Substitutions in a nanobody against ribonuclease VapC

Our target is ribonuclease VapC: MILIDSSAWIEFLRDTGSPTCERVSAILDSEVAVCDAIRMEVLAGARDENHLVSLRRLLARGVLLPTTPAHYEDAAALYRRCRRNGETVRKLIDCLIAAHAISEGIPVLHADEDFETLARHTALTIAR

Our starting nanobody, numbered sequentially along the chain, is: QLQLVESGGGLVQAGGSMRLSCAASRNIDRIAMGWHRQAPGKQRELVAKIIDGYINYADSVKGRFTISRDNTKNTVYLQMNSLKVEDTAVYYCAAYTSRGFGAYWGQGTQVTVSS

A model of the two together, with the target as the first chain:
């Protein structure tokens, strides 16, 4: 199972032809994970109600990972871990997404350098 | 509670090969495992990590080093080929905690690459 970050979903939805876009296309019919932080970021990009319905259906293919208070505490600890090692994750929400991947023991597929920073200093592993 | 014991380090000539082993005291299935190294006067840095079938390497070792695991022996390996003097360091095995910001560490094994 792979957790697809919103940055990778955006590559796929834009049909960029990037390696990330091709990876998302290749795994959509297998078991993919989603959390509410990713849903929030993807759904926020809807242009109209019809687009929103389509995005909901797309994300409904994924296994939902419920977010708990412990995920938020772990996200803060992941952020602080990176910072103590001299690197700053730009977005705290990426730490929350990483906390989901780590707690499930699954890799993340992404197009955002924050996850490379997290992977250098935490248990987070990237789906390449 | 989880104990890690590294072995296989020593002296090797540049261009040579060496295999490190990390024996775990418990089952390591579904545990993210890694190798880090620390050269004299430097900070400890990630070398390789593995979870399930997913492997990440530091750029400096990609194509030369291979991480693998044997779950029947609770052992993680680091095969190091085409060794360079800059690979000289103490190598540490890591078992990452399920929360991801801590790890159990081994005692380390010295690798010295001579020219």
């Amino acid at each position: 199972m792979i957790l697809i970050d919103s940055s990778a979903w955006i590559e796929f939805l834009r049909d960029t032809g990037s390696p990330t876009c091709e990876r998302v296309s290749a795994i959509l019919d297998s078991e993919v994970a989603v959390c509410d932080a990713i849903r929030m970021e993807v759904l926020a990009g809807a242009r109209d109600e019809n687009h929103l319905v389509s995005l909901r259906r797309l994300l409904a293919r994924g296994v939902l990972l419920p977010t708990t208070p412990a995920h938020y505490e772990d996200a803060a600890a992941l952020y602080r871990r990176c910072r103590r090692n001299g690197e700053t994750v730009r977005k705290l929400i990426d730490c929350l997404i990483a906390a989901h991947a780590i707690s499930e023991g699954i890799p993340v597929l992404h197009a955002d350098e924050d996850f490379e920073t997290l992977a250098r200093h935490t248990a987070l592993t990237i789906a390449r | 509670q989880l104990q890690l014991v590294e072995s296989g380090g020593g002296l090797v000539q540049a261009g040579g090969s060496m295999r490190l082993s990390c024996a775990a005291s418990r089952n390591i299935d579904r545990i993210a495992m890694g190798w880090h190294r620390q050269a004299p006067g430097k900070q400890r840095e990630l070398v390789a990590k593995i979870i399930d079938g997913y492997i990440n390497y530091a750029d400096s070792v990609k194509g030369r080093f291979t991480i693998s695991r044997d779950n029947t022996k609770n052992t993680v390996y680091l095969q190091m080929n085409s060794l360079k003097v800059e690979d000289t360091a103490v190598y540490y095995c890591a078992a990452y905690t399920s929360r991801g910001f801590g790890a159990y560490w081994g005692q380390g094994t010295q690798v010295t690459v001579s020219s």

Nothing here is measured; every structure and every effect on binding is a model's prediction.

We begin with A32T and Y96F. The binder's A32, in CDR1, only grazes target A123, while Y96, in CDR3, rests against it. With these substitutions, the binder is predicted to hold the target far more firmly, and it becomes the running best. T32 now meets target A123, and F96 covers both T122 and A123. Elsewhere, binder Y54 trades contact with target I2 and A127 for a hydrogen bond to the M1 backbone. Threonine may fill a gap that alanine leaves, but we cannot credit either substitution alone.

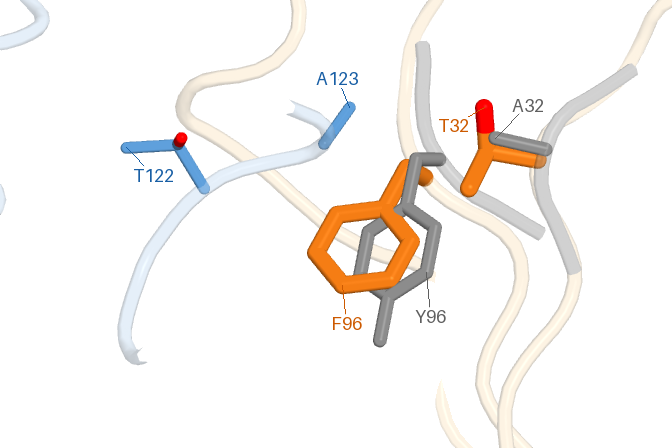
Y96F and A32T beside target T122 and A123, with old side chains gray, new ones orange and target residues blue. Each close-up shows one of several predicted models, with close polar atoms joined by dashes; the text counts only contacts that most of the models share.

Next come R30N and Y54Q. The binder's R30 brushes target E104, and Y54, in CDR2, lies against P107 while bonding to M1. In the model, the pair appears to impair binding severely, so we keep the running best. No reliable pose emerges. Aromatic rings sit well against proline, so losing the tyrosine is a plausible cause.

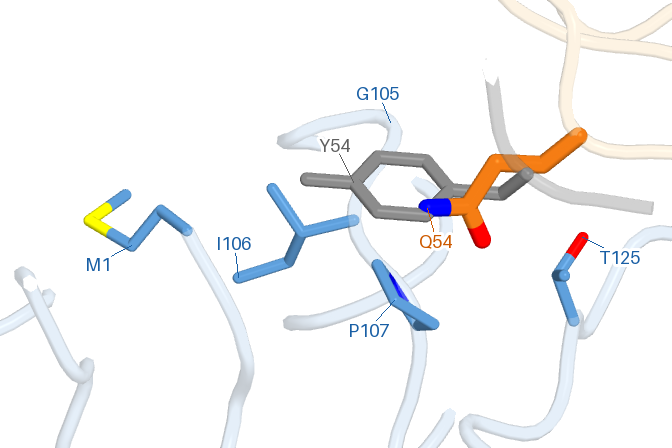
Y54Q near target M1, P107 and T125.

Now take R30E, F96Y and F101Y. The binder's R30 skims target E104, F96 covers T122 and A123, and F101 lies on a helix at D74, A77 and L78. This variant is predicted to bind more tightly than the running best, and we carry all three substitutions forward. E30 has no lasting contact, and both tyrosines touch what the phenylalanines did, so the contacts do not explain the gain. Notice that the restored Y96 keeps the contact with target T122, which therefore does not require phenylalanine.

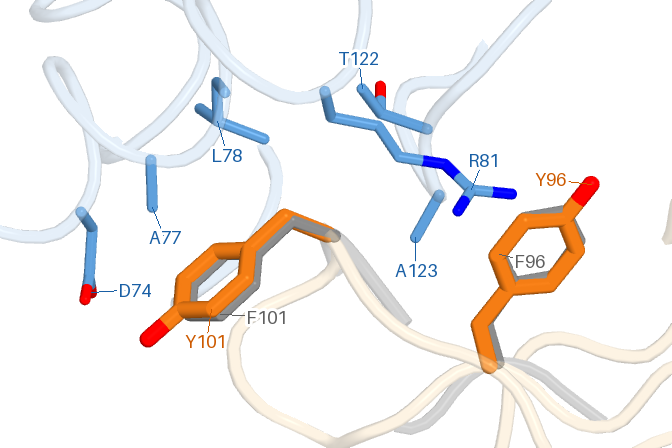
F101Y and F96Y with target D74, A77, L78, T122 and A123.

In CDR2 we try I51H, Y54L and N56D. I51 touches target G105 and T125, Y54 engages M1 and P107, and N56 lies along T125 and I126, hydrogen-bonding to the I126 backbone. Against the running best, predicted binding is much weaker. H51 keeps only target G105, L54 touches I106 and P107, and D56 forms a salt bridge with R128. That new charge pair seems a poor exchange for the lost hydrogen bonds and the packing against T125.

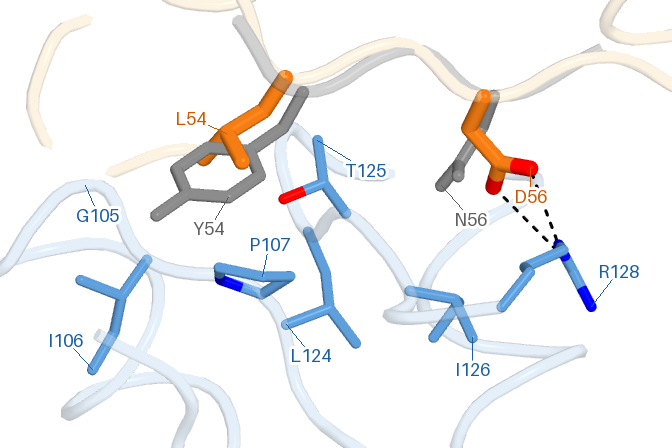
Y54L and N56D among target I106, P107, I126 and R128.

Consider D29R, R99S and Y101F. The binder's D29 has no steady partner, R99 leans on target D74 and forms a salt bridge with it, and Y101 covers D74, A77 and L78. According to the structural model, these substitutions greatly decrease binding. R29 finds no partner either, F101 keeps the helix contacts, and S99 merely grazes target D74, L78 and I102. Binder Y54 also swaps its bond to target M1 for contact with I2. The missing salt bridge is the likeliest culprit, since serine is short and uncharged.

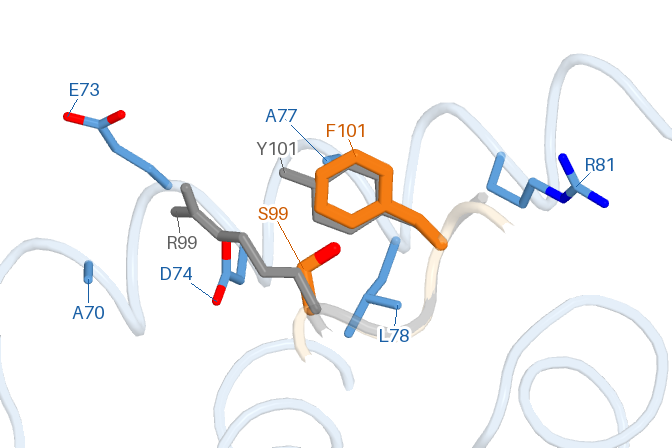
Y101F and R99S beside target D74, A77 and L78.

We turn to Y96L, R99E and Y101F. Y96 sits on target T122 and A123, R99 pairs with D74, and Y101 rests on the same helix as that aspartate. With these substitutions, the binder is expected to hold the target far less firmly. The model cannot place it with confidence. Glutamate would bring a negative charge up to target D74, probably turning attraction into repulsion.

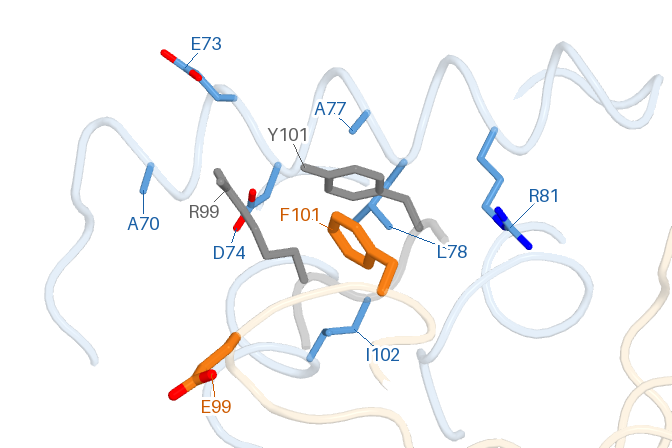
Y101F and R99E near target E73, D74, A77 and L78.

The next trial combines T32I, K49W and Y54F. T32 touches target A123, K49 hydrogen-bonds to the backbone of A119, T122 and L124, and Y54 meets M1 and P107. The combination appears to impair predicted binding badly, and leaves no trustworthy pose. Lysine's compact charged tip can serve several backbone carbonyls at once, which bulky tryptophan presumably cannot. Phenylalanine also lacks the hydroxyl that probably bonds to target M1.

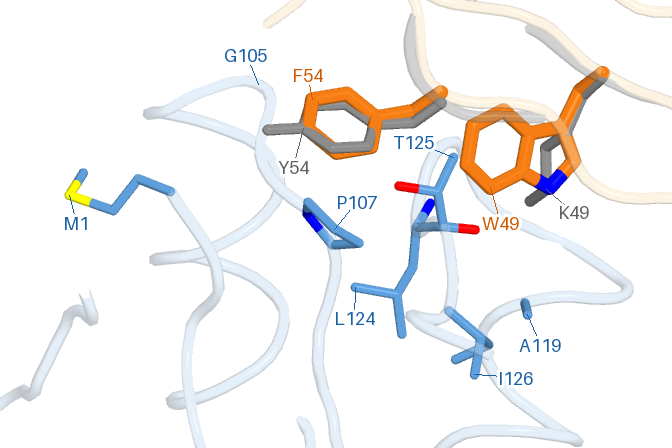
Y54F and K49W laid onto the earlier design's pose, near target M1, P107, A119 and L124.

What about N56Y and Y96N? N56 lies along target T125 and bonds to the I126 backbone, while Y96 covers T122 and A123. This variant is predicted to bind far less tightly than the running best. Its placement is uncertain, but a ring may crowd position 56, while a small amide at 96 may leave the target loop uncovered.

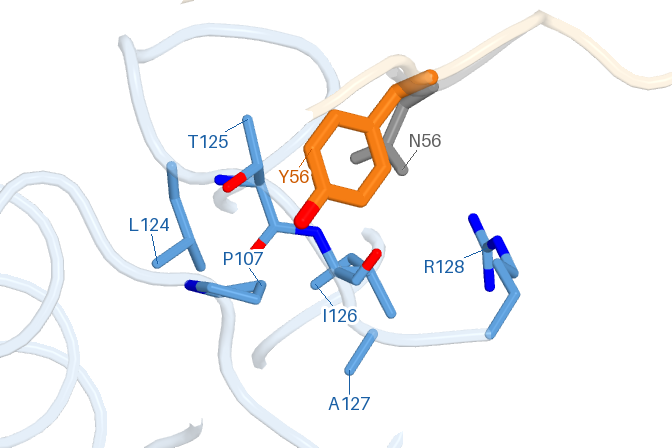
N56Y overlaid on the earlier pose, beside target T125, I126 and R128.

With Y54R, Y96N and Y101N, we replace the tyrosines that rest on target P107, on T122 and A123, and on the D74 helix, respectively. Compared with the running best, computed binding is far weaker, with no dependable structure. Polar side chains probably cannot reproduce the broad packing of rings, though we cannot say which loss matters most.

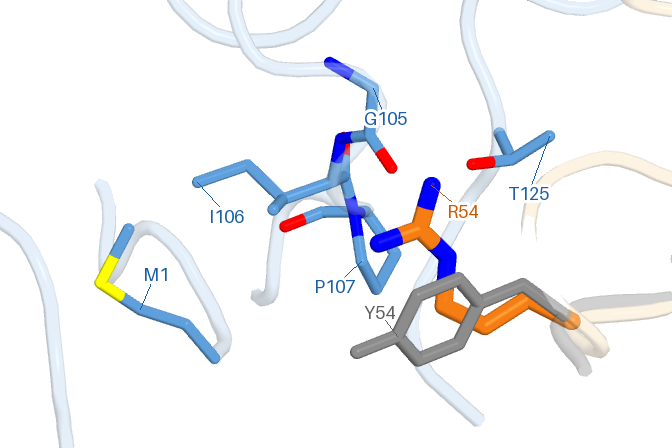
Y54R placed on the earlier pose, near target M1 and P107.

Now we try N56V, R99Y and G100S. N56 bonds to target I126, R99 pairs with D74, and G100 makes a backbone-to-backbone hydrogen bond with A123. According to the model, binding decreases sharply, and the pose is unresolved. Valine's side chain cannot hydrogen-bond, tyrosine has no positive charge, and serine may hinder the close approach that glycine allows. Any of these could contribute.

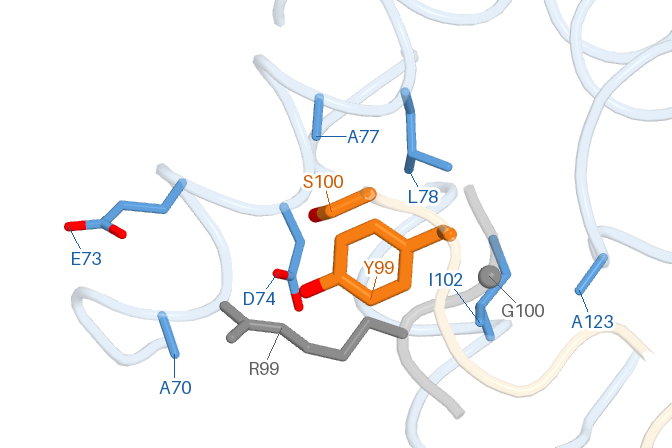
R99Y and G100S overlaid on the earlier pose, with target D74 and A123.

Take Y96L and R99S, which replace the ring on target T122 and A123 and the arginine paired with D74. With this pair, the binder is predicted to grip the target much less firmly. We get no convincing pose, whereas the earlier R99S variant, which kept Y96, had one. That hints that the ring matters too, although the variants also differ elsewhere.

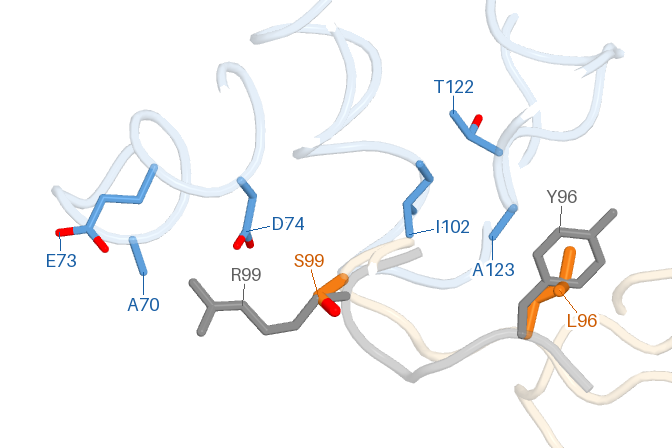
R99S and Y96L beside target D74, T122 and A123.

R99S and G100D alter neighbours in CDR3, one bridging to target D74 and the other bonding to the A123 backbone. Together they appear to impair modelled binding greatly. There is no reliable complex to inspect, but removing a positive charge and adding a negative one probably suits the target's acidic E73 and D74 poorly.

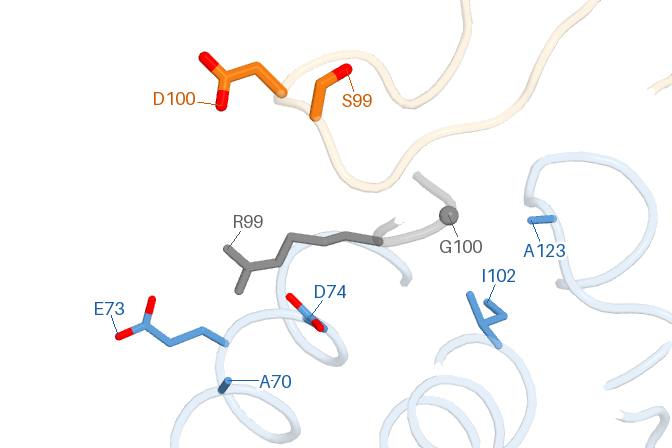
G100D and R99S laid onto the earlier pose, near target E73, D74 and A123.

Next are Y96F, T97S and Y101F. Y96 covers target T122 and A123, T97 has no persistent contact, and Y101 lies on D74, A77 and L78. This variant is expected to bind less tightly than the running best. Both rings keep their partners, F101 adds target R81, and S97 still has no steady contact, so the contacts offer no clear reason. The result fits the earlier gain with two tyrosines, but each comparison includes another substitution.

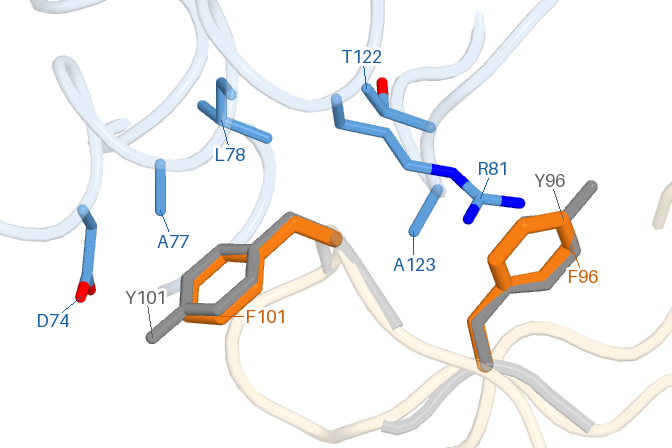
Y101F and Y96F with target D74, L78, R81, T122 and A123.

Consider Y96W, R99N and Y101L. Again, Y96 rests on target T122 and A123, R99 pairs with D74, and Y101 spans D74, A77 and L78. Against the running best, predicted binding is much weaker. W96 keeps its partners, but N99 only brushes target D74 and I102. L101 retains A77 and L78 and bonds through its backbone to R81, yet loses D74. Binder Y54 also exchanges its bond to target M1 for contact with I2. Letting go of D74 seems the main cost.

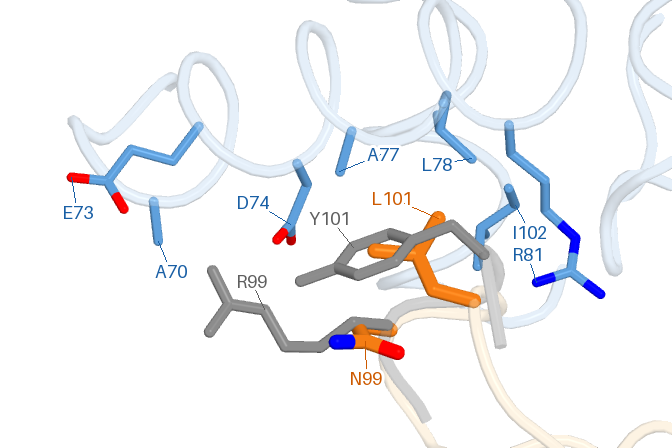
Y101L and R99N near target D74, A77, L78 and R81.

T32Y, Y54D and R99Y change a residue in each CDR. T32 touches target A123, Y54 meets M1 and P107, and R99 bridges to D74. According to the structural model, binding falls steeply, and no pose is credible. Tyrosine may be too large at 32, while the other substitutions remove a packing ring and a paired charge.

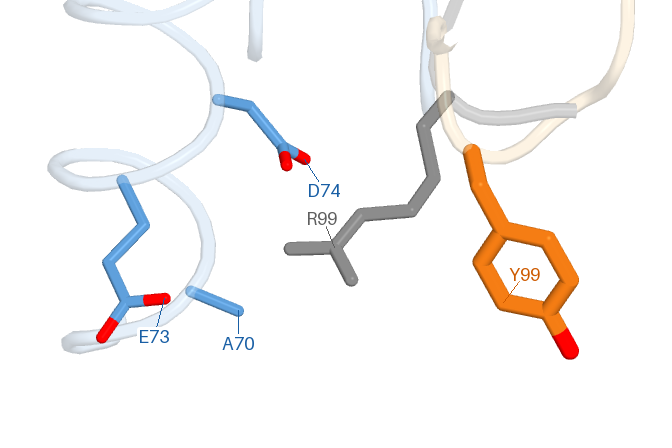
R99Y placed on the earlier pose, beside target A70, E73 and D74.

Now take K49H and Y96I. K49 bonds to the target backbone at A119, T122 and L124, and Y96 covers T122 and A123. With these substitutions, the binder is predicted to hold the target far less firmly, and its position is uncertain. Histidine is shorter than lysine and mostly neutral, and isoleucine has no flat face, so both holds on this loop may loosen together.

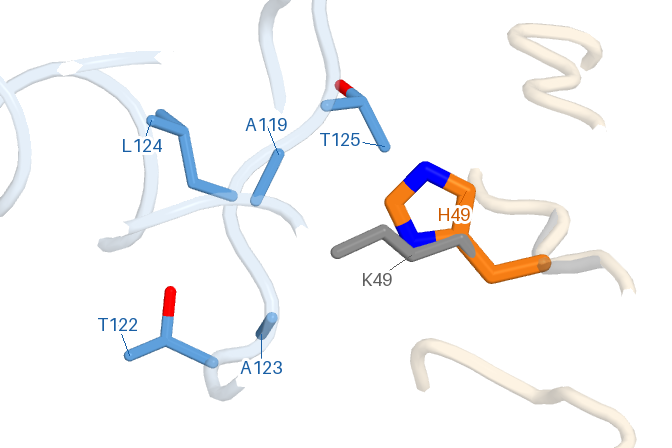
K49H overlaid on the earlier pose, near target A119, T122 and L124.

The best design overall comes from the third trial. It differs from the start by R30E, A32T and F101Y, with a confidently modelled interface and much stronger predicted binding.

Its sequence is: QLQLVESGGGLVQAGGSMRLSCAASRNIDEITMGWHRQAPGKQRELVAKIIDGYINYADSVKGRFTISRDNTKNTVYLQMNSLKVEDTAVYYCAAYTSRGYGAYWGQGTQVTVSS

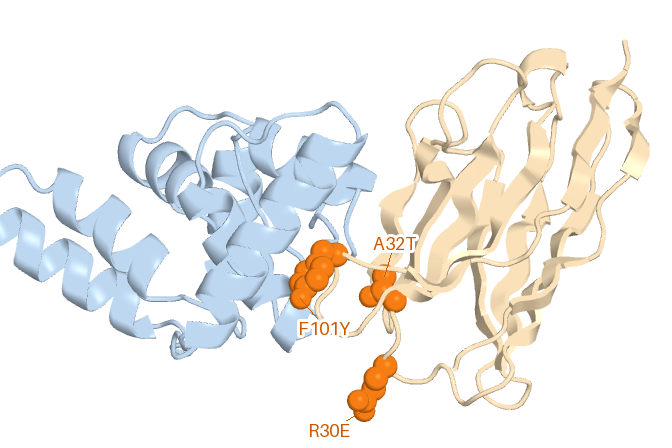
The whole final complex, with the target pale blue, the binder pale orange and side chains that differ from the start as orange spheres.

So what does VapC want from a binder? The predictions favor lysine at binder position 49 for the target backbone at A119, T122 and L124, and arginine at 99 for target D74. They favor asparagine at 56 and glycine at 100 for hydrogen bonds to the target backbone. For packing, they favor threonine at 32 against target A123, isoleucine at 51 against G105 and T125, and aromatic rings at 54, 96 and 101, with tyrosines giving the best combination seen.

They disfavor losing either positive charge, bringing acidic side chains near target D74, adding bulk at the binder's hydrogen-bonding positions, and replacing its rings with non-aromatic side chains. Because every trial changes several residues, these preferences remain inferences from combinations.